# Reshaping a minibinder against a Rhodovulum response regulator

The target is a DNA-binding NarL/FixJ family response regulator from Rhodovulum.

Target sequence: MKILIADDHELLRDALAALFRQADDIDADFVADLDAALEQVDKVGPYDLVLLDLKMPGMNELEGIERIRRTGKAQKVAILTGNDSPIVAEEALAHGAVGFIPKTLPAKSLLNAIRFMQAGETYLPAGYFQNSVESTSVKAIRTKLLPREYEVLRHLSHGKSNKEIANTLSISEATVKVHVKAIFRKLEVKNRTEAALLARNAQVE

Starting binder: SRPRRQLEEALDVFRRFIESLPPSRAETAADLADDYDLFREIADNPKPGDPTPSELTDYALSLIFRNASQ

Computed backbone of the complex, before any changes:
């Protein structure tokens, strides 16, 4: 699929470009503001999806969505944002966006959100319709984590320190720290205590 | 290899992102620099059970995304 991303943050664009080079099914172009996006869509389009940052020059809040749609060369338009307010998400949909994507998504989740929207679905941030905390099972946790990350979570939930986990698993403490940070990100917890509680509530053994 | 090239690209962007952070975010920059050093160590000296190059790439890029909205 052919996508255009408009975001005024240079290093974020570089990171997104690095991400999309991992995906053989996505061909991505990048621009720094809405005027450049309009020009790019006109000259190079049509695009299957256009992602617009809310806080870039020319967006004028959400009017940029309709301006891009009015070109007739953007099949779908979605918002990529650092602010996942349900009110702003609802307004973006009212302007014709097919998704409202938090910039805080893990990299692989961002790829999946793009594929989800290309398939004709509407993407909304977690908690848009529900409470921020979902009921979690061992199966749900195992789906989100790599086997090694799950193994680290098991020991973490039993109160083991990073040093103790490293010794038990015969890996470096540095490696345990990387796994622990990945667990926090993937399970959307803020600290070790929350991770341990979530794992115990789900009965991770 | 392609996964290794992608990792080197991601780590380069991550380092440049950390260096771009303003003095008001110095604590964040220090935390991310520790993460960069860990990822670099694993990338240069991989051991059984360590994150793969593809996994390290995902971790590095995800940290950029998470911290760029500040």
């Amino acid at each position: 699929m052919k996508i255009l991303i408009a975001d005024d943050h240079e290093l974020l664009r570089d990171a997104l470009a690095a991400l999309f080079r991992q995906a053989d099914d996505i061909d991505a172009d990048f621009v720094a503001d809405l005027d450049a996006a309009l020009e790019q869509v006109d000259k190079v389009g049509p695009y299957d999806l256009v992602l617009l940052d809310l806080k870039m020059p020319g967006m004028n809040e959400l009017e940029g969505i309709e301006r891009i749609r009015r070109t007739g060369k953007a099949q779908k338009v979605a918002i990529l944002t650092g602010n996942d307010s349900p009110i702003v998400a609802e307004e973006a949909l009212a302007h014709g966006a097919v998704g409202f994507i938090p910039k805080t998504l893990p990299a692989k989740s961002l790829l999946n959100a793009i594929r989800f929207m290309q398939a004709g679905e509407t993407y909304l941030p977690a908690g848009y319709f529900q409470n921020s905390v979902e009921s979690t099972s061992v199966k749900a946790i195992r789906t989100k984590l790599l086997p090694r990350e799950y193994e680290v979570l098991r020991h973490l939930s039993h109160g083991k320190s990073n040093k103790e986990i490293a010794n038990t698993l015969s890996i470096s403490e540095a490696t345990v720290k990387v796994h622990v940070k990945a667990i926090f990100r993937k399970l959307e917890v803020k600290n070790r205590t929350e991770a341990a509680l979530l794992a115990r509530n789900a009965q991770v053994e | 290899s392609r996964p290794r090239r992608q990792l080197e690209e991601a780590l380069d962007v991550f380092r440049r992102f950390i260096e771009s952070l303003p003095p008001s975010r110095a604590e964040t920059a220090a935390d991310l620099a520790d993460d960069y050093d860990l990822f670099r160590e694993i990338a240069d000296n991989p051991k059984p059970g360590d994150p793969t190059p593809s996994e390290l790439t995902d971790y590095a890029l995800s940290l950029i995304f998470r911290n760029a909205s500040q």

Nothing here has been tested at the bench: every structure and every change in binding is a computed prediction.

## The third helix

The first candidate carries Leu61His, in the binder's third helix, and is predicted to far outperform the starting design. Leu61 rests against the target's Ala15, Ala18 and Leu19, while the more polar histidine keeps only Ala15, and the whole binder shifts. Its Arg2 lets go of the target's Arg21 and Asp24, and its Glu9 leaves Ala18. Meanwhile, the binder's Asp31 gains a backbone hydrogen bond to the target's Lys181 and salt bridges to Lys181 and Arg185.

The benefit may therefore come from the new seating more than from the histidine's own contacts. This candidate becomes the current lead.

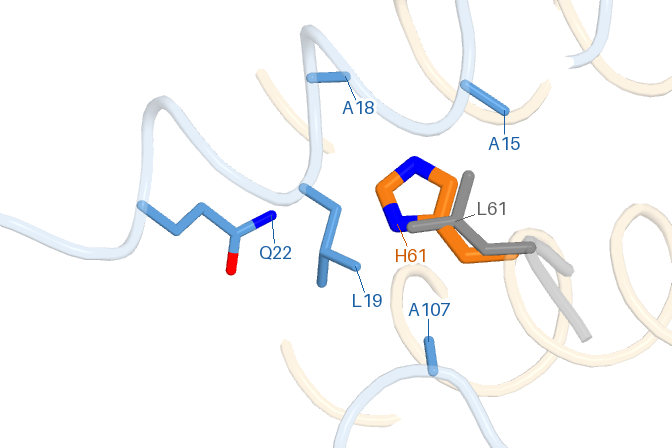
Leu61His beside the target's Ala15, Ala18 and Leu19, with the old side chain in gray, the new one in orange and target residues in blue. Each close-up shows one of several predicted models, with close polar atoms joined by dashes; the description keeps to bonds found in a majority of the models.

With Ser54Asp, in the same helix, predicted affinity drops sharply. Ser54 has no steady contact with the target, and the aspartate version has no reliable docked position. The contacts don't explain the loss, and the serine stays.

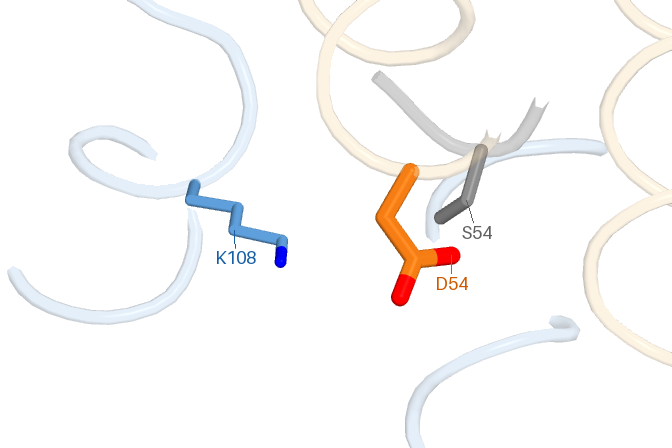
Ser54Asp, shown with the target's Lys108.

## Around the target's Lys181 and Arg185

The swap Asp34Glu, in the binder's second helix, brings a gain in predicted affinity. Asp34 already forms a salt bridge with the target's Lys181. Glutamate keeps that pairing and, being one carbon longer, also lies against the lysine. Elsewhere, the binder's Lys47 picks up the target's Ile171, and its Tyr59 picks up Leu146.

The extra reach plausibly lets the same charge fit more comfortably. Glu34 joins His61 in the current lead.

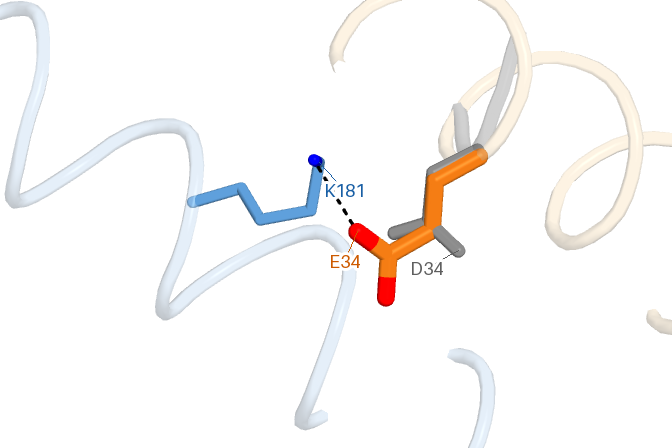
Asp34Glu next to the target's Lys181.

Modelled binding is badly impaired by Arg66Tyr, in the third helix. Arg66 only grazes the target's Arg185 and Lys186, yet with tyrosine there the complex cannot be placed with confidence. A stiff ring may be harder to accommodate than a flexible arginine, but such faint contacts don't settle the cause. The lead keeps Arg66.

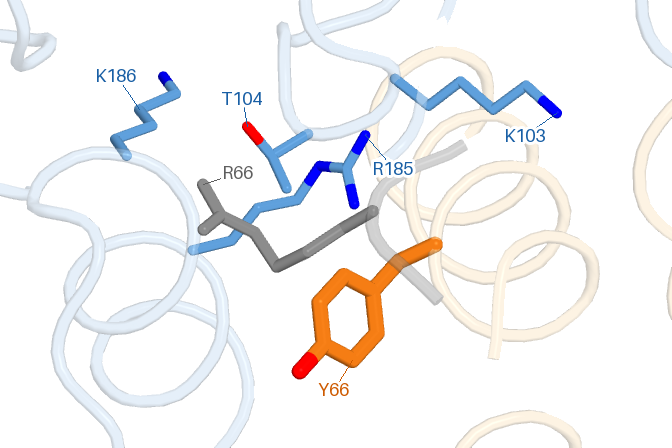
Arg66Tyr, with the target's Lys103, Thr104, Arg185 and Lys186.

## The loop and the second helix

Pro51Leu, in the loop between the binder's second and third helices, is predicted to outperform the current lead. Proline touches only the target's Thr175, whereas leucine spreads across Thr175, Val178 and His179. The binder's Asp50 also settles against the target's Ser172, and its Tyr59 gains hydrogen bonds to Glu149 and His179. In exchange, Lys47 loses the target's Ser172 and Tyr59 loses Leu146.

A longer nonpolar side chain seems to cover this patch better than proline's compact ring. Leu51 is carried forward.

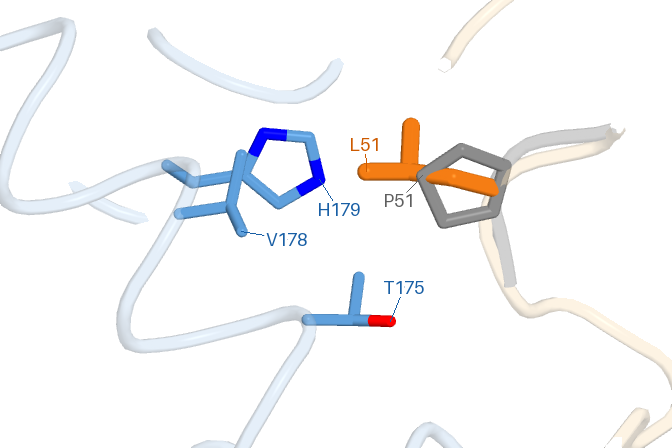
Pro51Leu against the target's Thr175, Val178 and His179.

Under Asp31Trp, in the second helix, computed affinity falls. Tryptophan retains the backbone hydrogen bond to the target's Lys181 and leans on that residue, but it cannot replace aspartate's salt bridges to Lys181 and Arg185. Farther away, the binder's Val13 loses the target's Asp14, and its Ser62 loses a hydrogen bond to the Ala107 backbone.

This positively charged spot appears to suit an acid better than a large ring, and Asp31 remains.

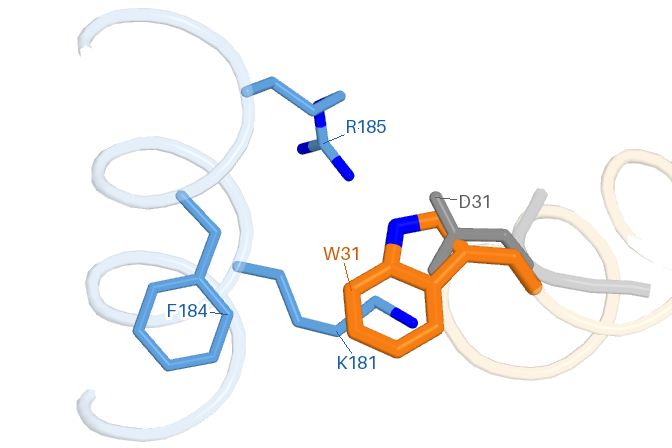
Asp31Trp, with the target's Lys181, Phe184 and Arg185.

Phe39Tyr, farther along that helix, neither adds nor costs any appreciable predicted affinity. Both rings sit against the target's Val178, and the added hydroxyl finds no partner on the target. The ring is presumably the useful part, and the lead keeps phenylalanine.

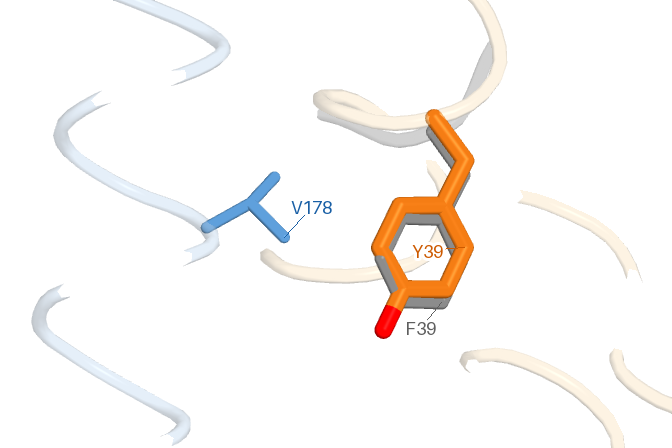
Phe39Tyr beside the target's Val178.

## Facing the target's N-terminal region

Predicted binding is roughly preserved with Phe65Tyr, in the binder's third helix. Phe65 nestles among the target's Leu12, Leu16, Leu19, Lys103, Ala107 and Leu110, a largely hydrophobic pocket, while tyrosine holds no steady contact. The binder's Val13, Arg16 and Ser62 also lose their links to the target's Asp14, Leu11 and Ala107, respectively.

A hydroxyl could be awkward among those leucines, but the contacts don't explain why so much can go at so little cost. The lead is unchanged.

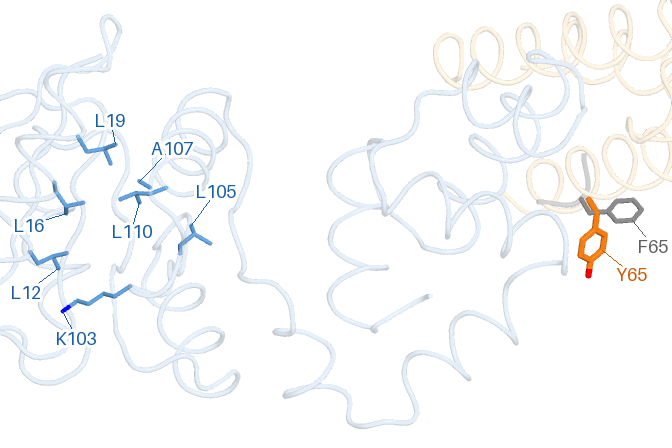
Phe65Tyr, with the target's Leu12, Leu16, Leu19, Lys103, Ala107 and Leu110.

The candidate with Gln6His, in the first helix, about matches the current lead in the predictions. Gln6 lies against the target's Gln22, and histidine finds no lasting partner. The binder's Arg16 also comes off the target's Leu11, and its Ile64 and Ala68 come off Leu12. The glutamine's contact seems dispensable, though with nothing gained, Gln6 stays.

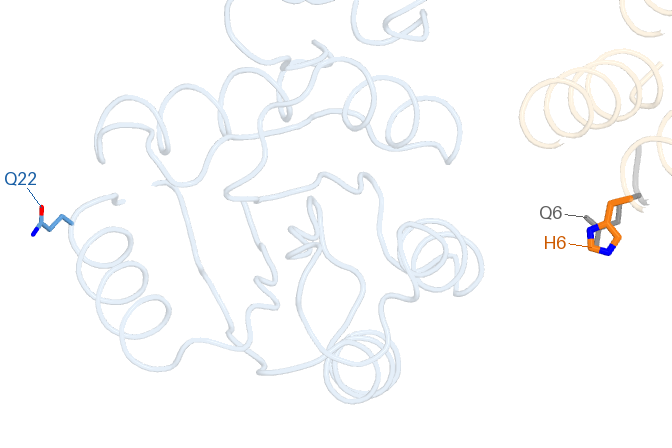
Gln6His near the target's Gln22.

With Glu9Phe, a turn along the same helix, expected affinity hardly moves. The glutamate's salt bridge to the target's Arg21 gives way to a ring resting on Ala18, and the binder's Val13 loses the target's Asp14. The new nonpolar contact may offset the lost charge pair, or neither may matter much. The swap is not kept.

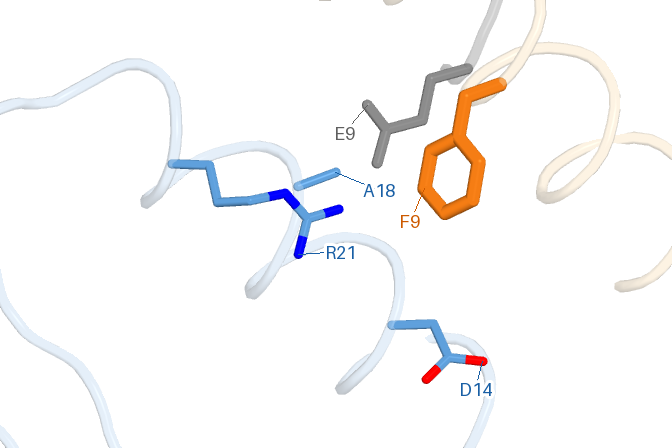
Glu9Phe, with the target's Asp14, Ala18 and Arg21.

Glu9Tyr brings no real gain or loss in computed affinity either. It makes the same trade of the target's Arg21 for Ala18, while the binder's Ser62 and Arg66 lose their contacts with the target's Ala107 and Arg185. Since an acid and both rings fare alike, position 9 looks permissive. The lead retains Glu9.

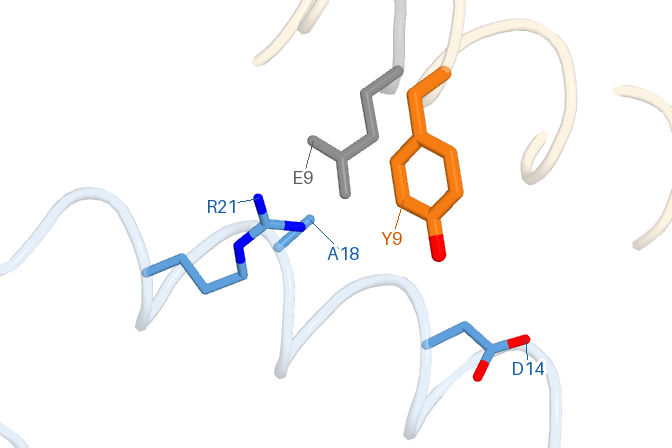
Glu9Tyr, with the target's Asp14, Ala18 and Arg21.

## The patch at the target's Thr175 and His179

Back in the binder's loop, Leu51Gln is predicted to impair binding. Like leucine, glutamine covers the target's Thr175, Val178 and His179, and it adds hydrogen bonds to His179 and to Thr175, including its backbone. But the binder shifts, and its first helix loosens: Glu9, Val13 and Arg16 part from the target's Arg21, Asp14 and Leu11, respectively.

A buried amide must give up its bonds to water, so the new hydrogen bonds may earn little, and they come with losses elsewhere. Leu51 stays.

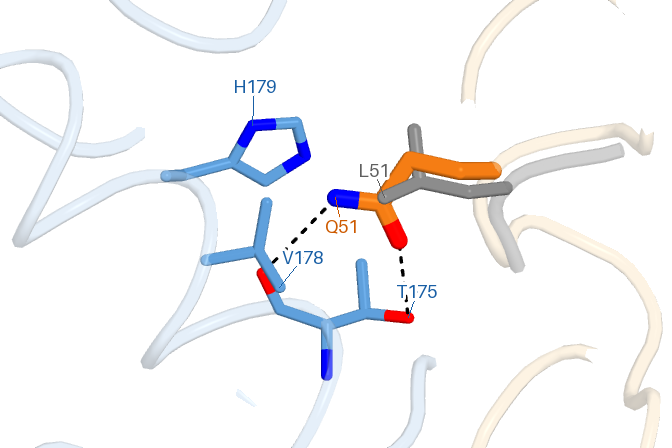
Leu51Gln against the target's Thr175, Val178 and His179.

## The hydrophobic pocket and the second helix

Phe65Arg is modelled as about level with the current lead. Of phenylalanine's partners on the target, arginine keeps Leu12 and Lys103, and it adds hydrogen bonds to the backbone of Lys103 and Leu105. The binder's Glu55 gains a salt bridge to the target's Arg148, while its Asp58 loses Lys108 and its Ser62 loses Ala107.

Arginine's carbon stem and polar tip may together make up for the missing ring. The lead keeps Phe65.

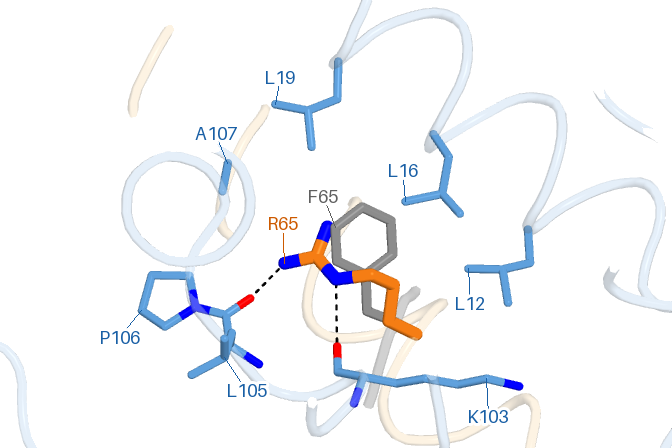
Phe65Arg, with the target's Leu12, Lys103, Leu105 and neighboring residues.

Under Leu38Pro, predicted affinity plunges. Leu38 sits in the binder's second helix against the target's Ala174, Lys177 and Val178, and the proline version yields no dependable complex. Proline lacks both leucine's reach and the backbone NH that a helix uses for hydrogen bonding, so it probably harms the packing and the helix together. Leu38 remains.

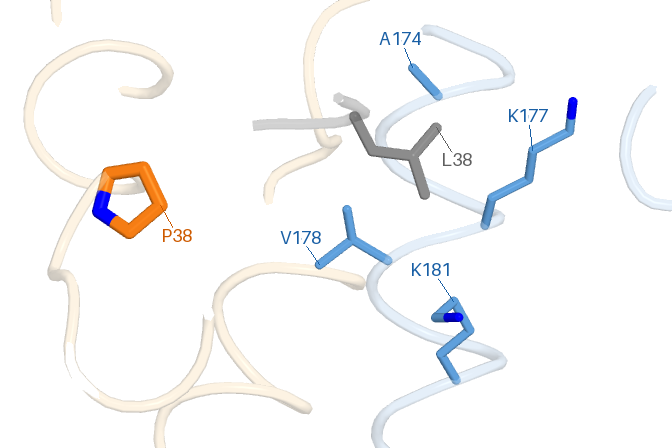
Leu38Pro laid onto the earlier design's pose, with the target's Ala174, Lys177, Val178 and Lys181.

With Phe65Leu, little predicted affinity is gained or lost. Leucine keeps the target's Leu12 and Lys103 and picks up Leu80, but gives up Leu16, Leu19, Ala107 and Leu110. The binder's Arg66 adds a hydrogen bond to the backbone of the target's Arg185. The ring's broad coverage again looks optional, and the lead is left as it is.

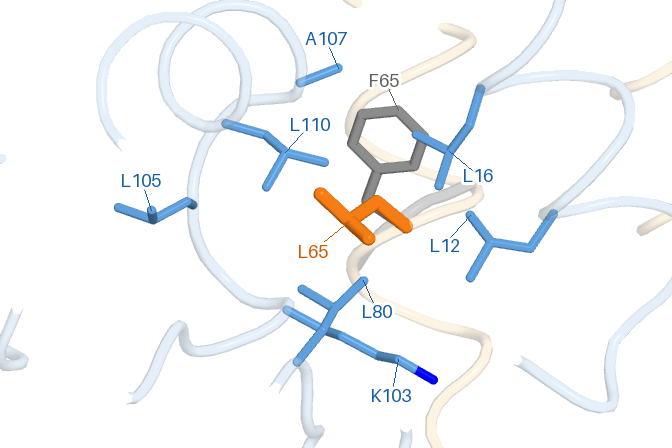
Phe65Leu, with the target's Leu12, Leu80, Lys103 and neighboring residues.

## The whole interface

The best design combines Leu61His, Asp34Glu and Pro51Leu. It is predicted to bind far better than the starting design, and its interface is modelled with confidence.

Final binder: SRPRRQLEEALDVFRRFIESLPPSRAETAADLAEDYDLFREIADNPKPGDLTPSELTDYAHSLIFRNASQ

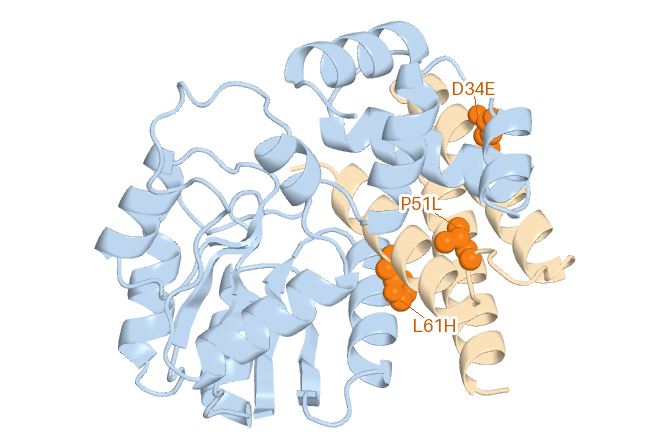
The final complex, with the target in pale blue, the binder in pale orange and the side chains of Glu34, Leu51 and His61 as orange spheres.

The predictions favor a binder that meets the target's Lys181 and Arg185 with acids, namely Asp31, Glu34 and Asp35, with glutamate preferred to aspartate at 34. Next door, the target's stretch from Ala174 to His179 suits nonpolar side chains: leucine at binder positions 38 and 51, and either phenylalanine or tyrosine at 39.

On the other side of the interface, histidine is favored over leucine at binder position 61, where it finally rests on the target's Ala18 and Leu19. Phe65 fills the nearby pocket, although tyrosine, arginine and leucine are expected to do about as well, and binder positions 6 and 9 tolerate the swaps tried.

The predictions argue against tryptophan at binder position 31, proline at 38 and glutamine at 51. They also warn strongly against aspartate at 54 and tyrosine at 66, even though the original residues there have little or no contact with the target.